# Side-chain replacements in a nanobody against an EthD domain-containing protein

The target was an EthD domain-containing protein from Actinomycetota.

Target sequence: MFKAVVLWERAPDADWYARHTELCKQVPGVTFRAGRILGSPAGKPDREQYAEFEFADRESFDRGMSSMEMGAAVEDGQTQGIPFHVYFVEVA

Starting nanobody: EVQLVESGGGLVQAGGSLRLSCAASGRTSSIYTMGWFRQAPGKERTFVARIFWFSGSTYYADSVKGRFTISRDNAKNTVYLQMNSLKPEDTAIYYCAALVFEEDNSPTNYWGQGTQVTVSS

This is the structural model for those sequences.
């Protein structure tokens, strides 16, 4: 199982994020999930919004991450002026 | 920082072909995508073609499918746009674009200065 994990430095506006989520769900082969980061054991977290793009296998991950829909989702995310960070994960 | 330099633009008759090149230099190890956008006079910049660096997957605007081909040379950090069966409506400034993940894994877009393509009827 493969994922692209996204961590936002601050939580985006909720109404905007709901619309953004609809773009993210259009990525081929994806199971998309998102949530507010509740906290950290060290106190206030340095990231406030979590998202993940989950794919069943490497082929579907490569296809989804290379899709036009994924490009559109990244571009849409960049419009908010809130830095976000992306990590590719293989789940053992 | 990444710099993009386009080349290969020019004047061509309808039905002709051109090949654009875009070389990336600087910190290029984390390129996610490269591609081409175009802007006709008085119009907004529009998507033409994109290639995903790690997979080689390609995507095209509907208006260019079957006529244009994007390709890459990873060793040279260069993308090419082969433009065949050119039409007057393909006349535009063609911009190379790269989406790069920085050292903090955040995405940044870089743009070239553009190259003029003019297709005469």
């Amino acid at each position: 199982m493969f994922k692209a994990v996204v961590l936002w430095e601050r939580a985006p506006d909720a109404d905007w994020y709901a619309r953004h989520t609809e773009l993210c769900k259009q990525v081929p082969g994806v199971t998309f999930r998102a949530g507010r980061i509740l906290g950290s054991p060290a106190g206030k977290p340095d990231r406030e919004q979590y998202a993940e793009f989950e794919f069943a296998d490497r082929e579907s991950f490569d296809r989804g991450m290379s899709s036009m829909e994924m490009g559109a989702a990244v571009e849409d995310g960049q419009t908010q002026g809130i830095p976000f960070h992306v990590y590719f994960v293989e789940v053992a | 920082e990444v710099q993009l330099v386009e080349s290969g633009g020019g004047l061509v008759q309808a039905g002709g072909s051109l090949r654009l090149s875009c070389a990336a230099s600087g910190r290029t190890s984390s390129i996610y995508t490269m591609g081409w956008f175009r802007q006709a006079p008085g119009k907004e910049r529009t998507f033409v073609a994109r290639i995903f660096w790690f997979s080689g997957s390609t995507y095209y605007a509907d208006s260019v499918k079957g006529r244009f081909t994007i390709s890459r040379d990873n060793a040279k950090n260069t993308v090419y746009l082969q433009m065949n069966s050119l039409k007057p409506e393909d006349t535009a400034i063609y911009y190379c674009a790269a989406l790069v993940f920085e050292e903090d894994n955040s995405p940044t877009n870089y743009w070239g200065q553009g190259t003029q393509v003019t297709v005469s009827s």

Every structure and every change in binding described here was predicted, not measured.

Step 1. Y59F and P107T, placed in the starting nanobody as the first template, were predicted to be unfavorable to binding. Y59 in CDR2 had hydrogen-bonded to the backbone of target S66, while P107 in CDR3 had rested against target V74, Q78 and F84. Phenylalanine lacks the hydroxyl and threonine lacks the rigid ring, so either loss could have mattered, but the variant could not be placed reliably on the target.

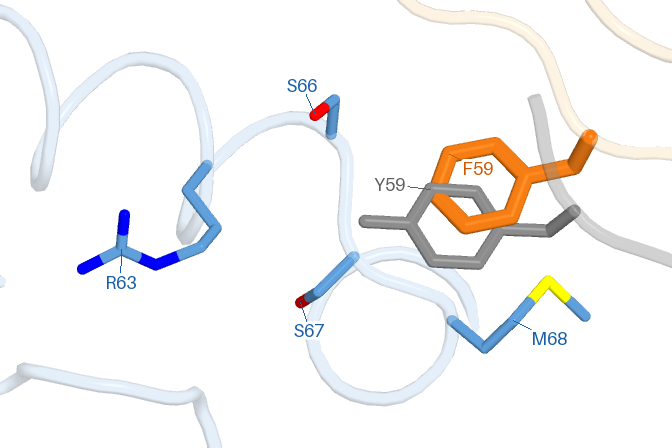
Y59F beside target S66, S67 and M68, with the old side chain gray, the new one orange and target residues blue. Here and below, any dashes link polar atoms that lie close in one sampled model; the text counts only contacts that most of the models share.

Step 2. N105F with N109I made the binder inferior to the template in predicted binding. In CDR3, N105 had formed a backbone-to-backbone hydrogen bond with target V86 and leaned on target Y87, while N109 had only grazed target Q78. No dependable complex emerged. A phenyl ring may have been too bulky where the two backbones met.

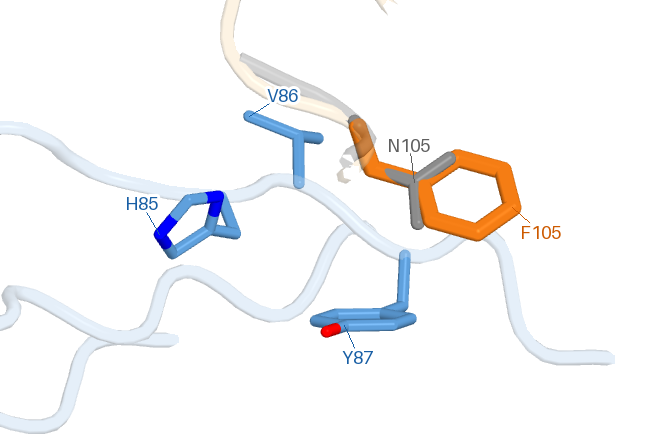
N105F beside target H85, V86 and Y87.

Step 3. The Y32D and Y59H variant showed poorer computed binding. Y32 in CDR1 and Y59 had hydrogen-bonded to the backbone of a target helix, at M65 and S66 respectively. Both new side chains are shorter and plausibly could not reach, although their positions remained uncertain.

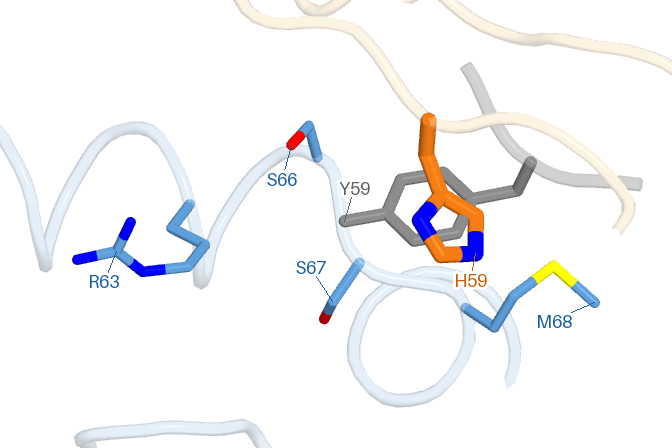
Y59H beside target S66, S67 and M68.

Step 4. The sequence containing F54I and N105G was predicted to bind more tightly and became the template. F54 in CDR2 had lain against target D62 and M65, whereas I54 found no steady partner. G105 gave up the contact with target Y87 but kept the backbone bond to V86. Elsewhere, binder Y32 now packed against target M65, and binder D104 gained a backbone hydrogen bond to target Y87. Glycine may have let CDR3 settle along the target strand, though its effect was not separated from that of I54.

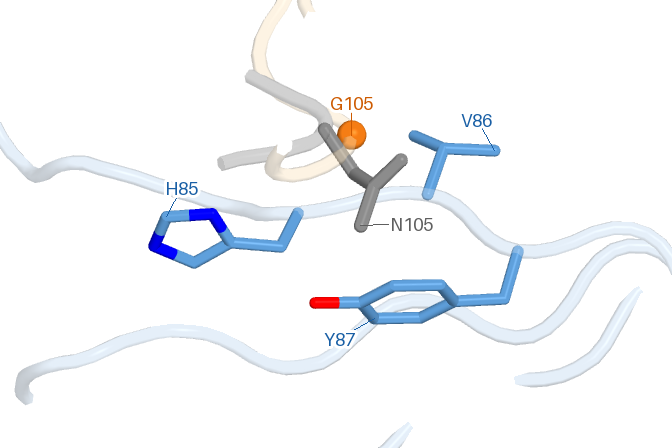
N105G beside target H85, V86 and Y87.

Step 5. In the model, the Y32R and F52W variant seemed to bind far less strongly than the template. Y32 had both bonded to and packed against target M65, and F52 in CDR2 had covered target S66 and S67. There was no trustworthy arrangement to inspect, but a flexible cation and a larger ring could each have disturbed that close fit.

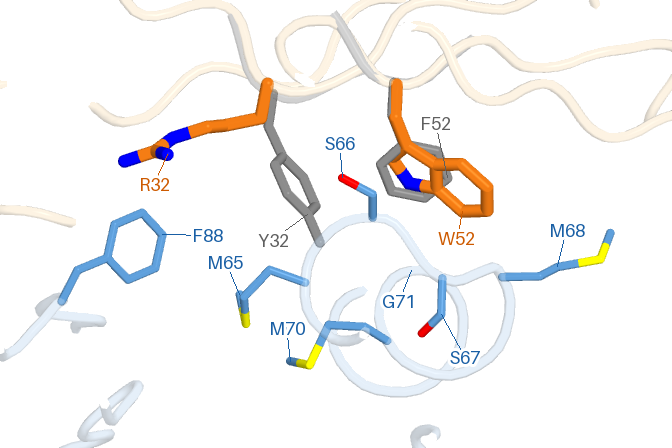
F52W and Y32R, laid onto the template's pose, near target M65, S66, S67 and M68.

Step 6. F52E and Y59F, placed in the template, appeared strongly unfavorable to modelled binding. Glutamate put a charge where a ring had covered target S66 and S67, probably at a cost in desolvation. Y59F again removed the hydroxyl that bonded to the target's S66 backbone. The new contacts could not be established.

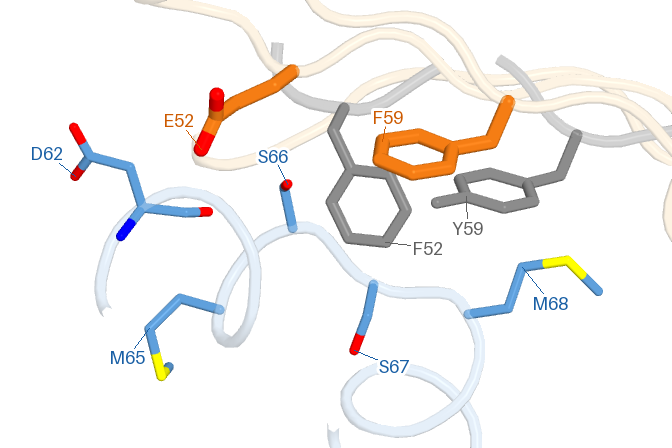
F52E and Y59F near target M65, S66, S67 and M68.

Step 7. In predicted binding, T108P with N109D left the binder far inferior to the template. In CDR3, T108 had only brushed target Q78, but N109 by now hydrogen-bonded to it. The variant had no well-defined placement. Proline may have distorted the loop, or aspartate, whose side chain normally donates no hydrogen bond, may have been a poor partner for the glutamine.

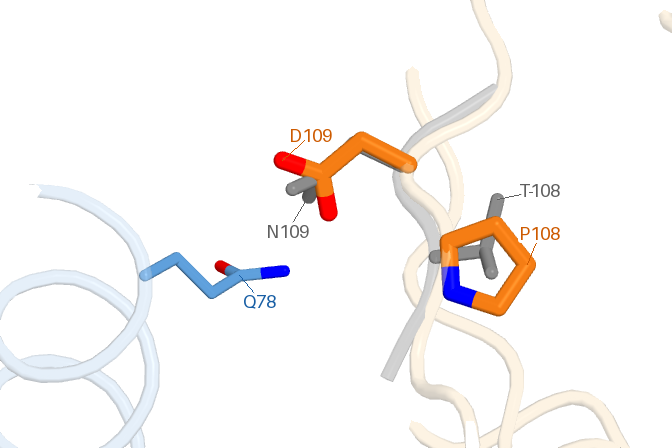
N109D and T108P, laid onto the template's pose, beside target Q78.

Step 8. The Y32R and Y59H variant showed much poorer predicted binding. As in step 3, both tyrosines that bonded to the target backbone at M65 and S66 were gone, and no convincing complex formed. Arginine and histidine can both donate hydrogen bonds, which suggested that reach and shape also mattered at one or both positions.

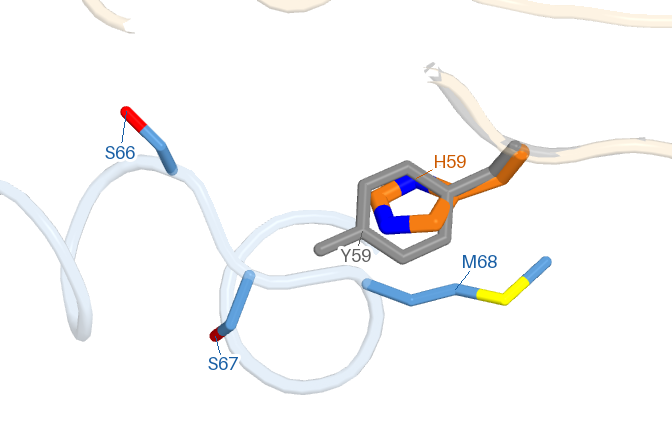
Y59H, laid onto the template's pose, near target S66, S67 and M68.

Step 9. The sequence containing S57F and Y59G was computed to bind more loosely. F57 in CDR2 merely skimmed target S66, as the serine had. G59 lost the bond to that residue's backbone and kept only a trace of contact with target M68. CDR3 suffered too: binder P107 lost its packing on target V74, and both P107 and N109 lost their hydrogen bonds to target Q78. A weakened CDR2 anchor may have let the whole nanobody shift.

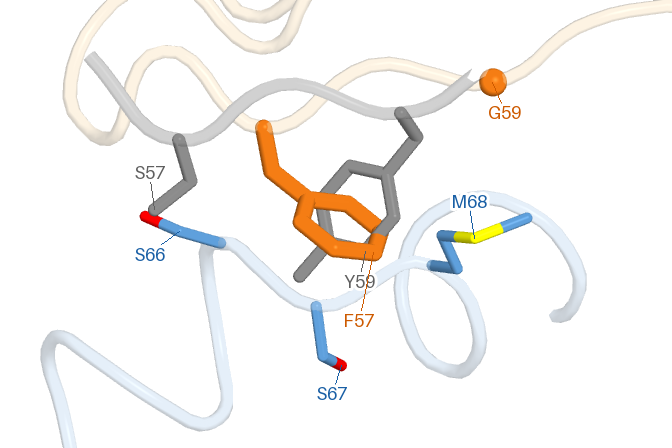
Y59G and S57F beside target S66, S67 and M68.

Step 10. The S57D and G105S variant was expected to bind far less strongly than the template. Aspartate brought a charge to the slight contact with target S66, and serine restored a side chain where G105 had paired with the backbone of target V86. Either could have been costly, and the geometry was too uncertain to say which.

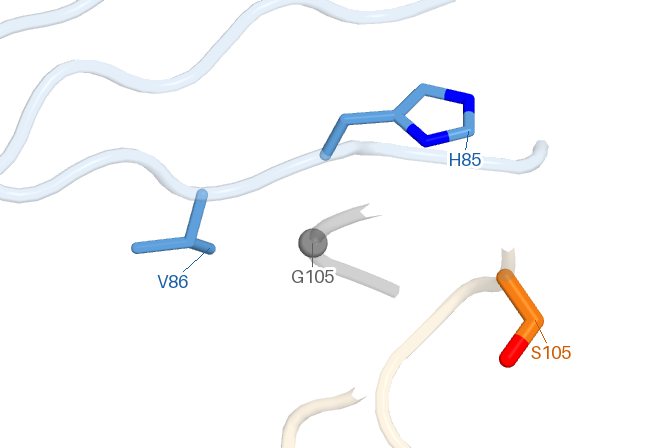
G105S, laid onto the template's pose, beside target H85 and V86.

Step 11. S55A and S57L, placed in the template, appeared favorable to predicted binding and were carried forward. S55 in CDR2 had hydrogen-bonded to target S66; A55 made a backbone bond to it instead and also sat against target D62. L57 turned a glancing contact with target S66 into real packing. Nearby, binder F52 reached target G71, and I54 met target D62 and F88. Together, the two aliphatic side chains seemed to seat CDR2 more closely on the helix.

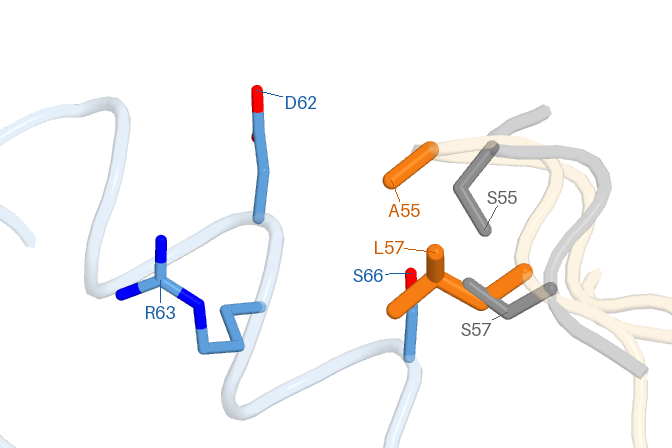
S55A and S57L beside target D62, R63 and S66.

Step 12. Y32I with L57F made the binder far inferior to the new template in computed binding. Isoleucine could not supply the tyrosine's hydrogen bond to the backbone of target M65, and a rigid phenyl ring may have fitted target S66 less well than leucine. No reliable structure was obtained to check either idea.

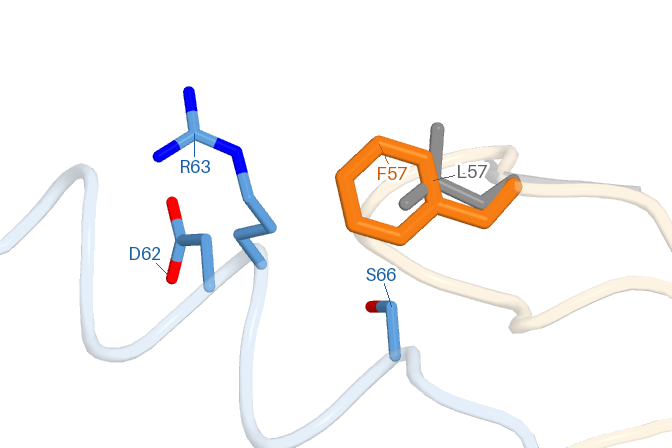
L57F, laid onto the template's pose, near target D62, R63 and S66.

Step 13. The Y32V and N109Y variant showed much poorer modelled binding. Valine lacks the ring and hydroxyl that had engaged target M65, and tyrosine is much larger than the asparagine that had bonded to target Q78. The binding mode was unresolved. Every variant lacking Y32 had now fared worse, though always with a second replacement alongside.

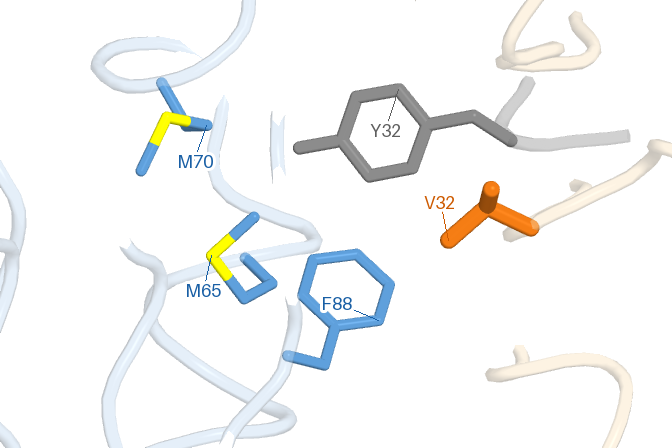
Y32V near target M65, M70 and F88.

Step 14. The sequence containing L57S and G105N was predicted to bind far more loosely. Both replacements restored starting residues, removing the leucine on target S66 and the glycine opposite target V86. The model did not settle on a complex, but the result implied that at least one of L57 and G105 was important to the template.

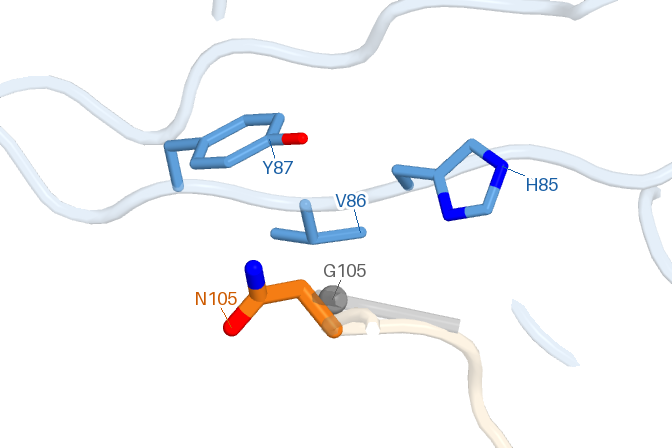
G105N beside target H85, V86 and Y87.

Step 15. The S29F and L99M variant seemed, by prediction, to bind more strongly than the template, and took its place. L99 in CDR3 had touched target V74, and the longer, more flexible methionine spanned both V74 and E75. Binder I54 also gained contact with target M65. Position 29 in CDR1 had no steady target contact before or after, so M99 offered the readier explanation, although an indirect contribution from F29 remained possible.

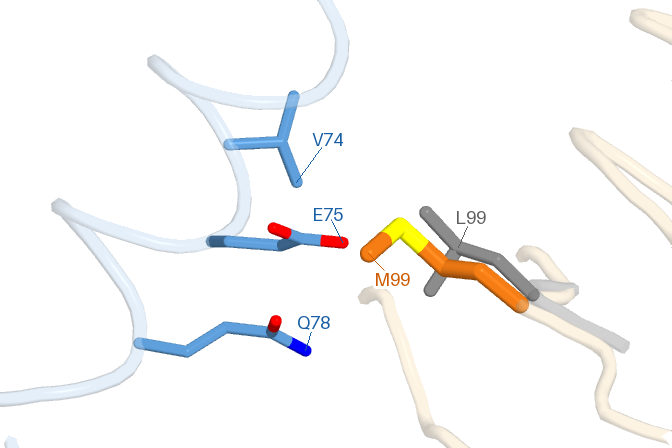
L99M beside target V74, E75 and Q78.

Step 16. S106V and T108V, placed in the template, were computed to favor binding and were kept. In CDR3, S106 had only grazed target F84 and H85, whereas V106 packed against H85. V108, like the threonine, hardly reached target Q78. Binder F101 gained contact with target F88, and D104 added a salt bridge to target R47 and a hydrogen bond to H85, while binder P107 stopped packing against target Q78. A β-branched valine at 106 may have steadied the extended backbone beside the target strand, though neither replacement was tried alone.

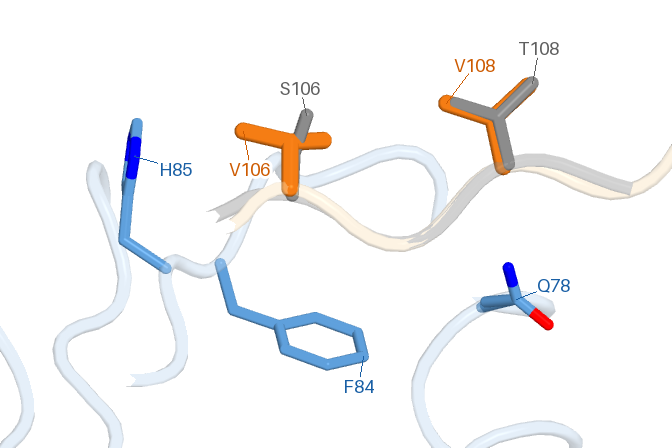
S106V and T108V near target Q78, F84 and H85.

The best design was the one from step 16, carrying S29F, F54I, S55A, S57L, L99M, N105G, S106V and T108V. Its predicted binding was far better than that of the starting nanobody, and its interface was modelled with confidence.

Final sequence: EVQLVESGGGLVQAGGSLRLSCAASGRTFSIYTMGWFRQAPGKERTFVARIFWIAGLTYYADSVKGRFTISRDNAKNTVYLQMNSLKPEDTAIYYCAAMVFEEDGVPVNYWGQGTQVTVSS

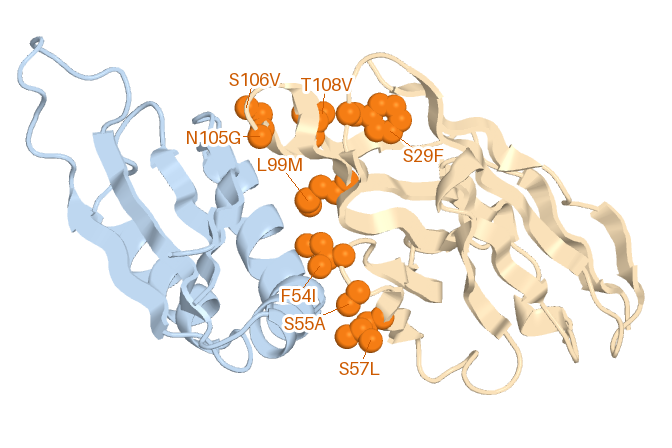
The whole final complex, with the target pale blue, the binder pale orange and the side chains that differ from the start as orange spheres.

Along the largely helical target stretch from D62 to G71, the predictions favored hydrogen bonds to the backbone surrounded by nonpolar packing. Binder tyrosines at 32 and 59 supplied the bonds to target M65 and S66, and phenylalanines at 47 and 52 covered target M68. Aliphatic residues suited the rest of this patch: isoleucine at binder position 54, alanine at 55 and leucine at 57. Further along, binder M99 and P107 packed against target V74, binder R50 formed a salt bridge with target E75, and binder N109 offered a neutral amide to target Q78.

At the target strand from F84 to F88, the predictions favored a close approach by CDR3, with glycine at 105 for backbone pairing, hydrophobic residues at 101 and 106, and aspartate at 104 to engage target R47, H85 and Y87. They disfavored variants that removed either anchoring tyrosine, put an acid or a larger ring at 52 or 57, gave G105 a side chain, or replaced P107 or N109. Because replacements always came in pairs, these preferences were firmer for the combinations than for any single residue.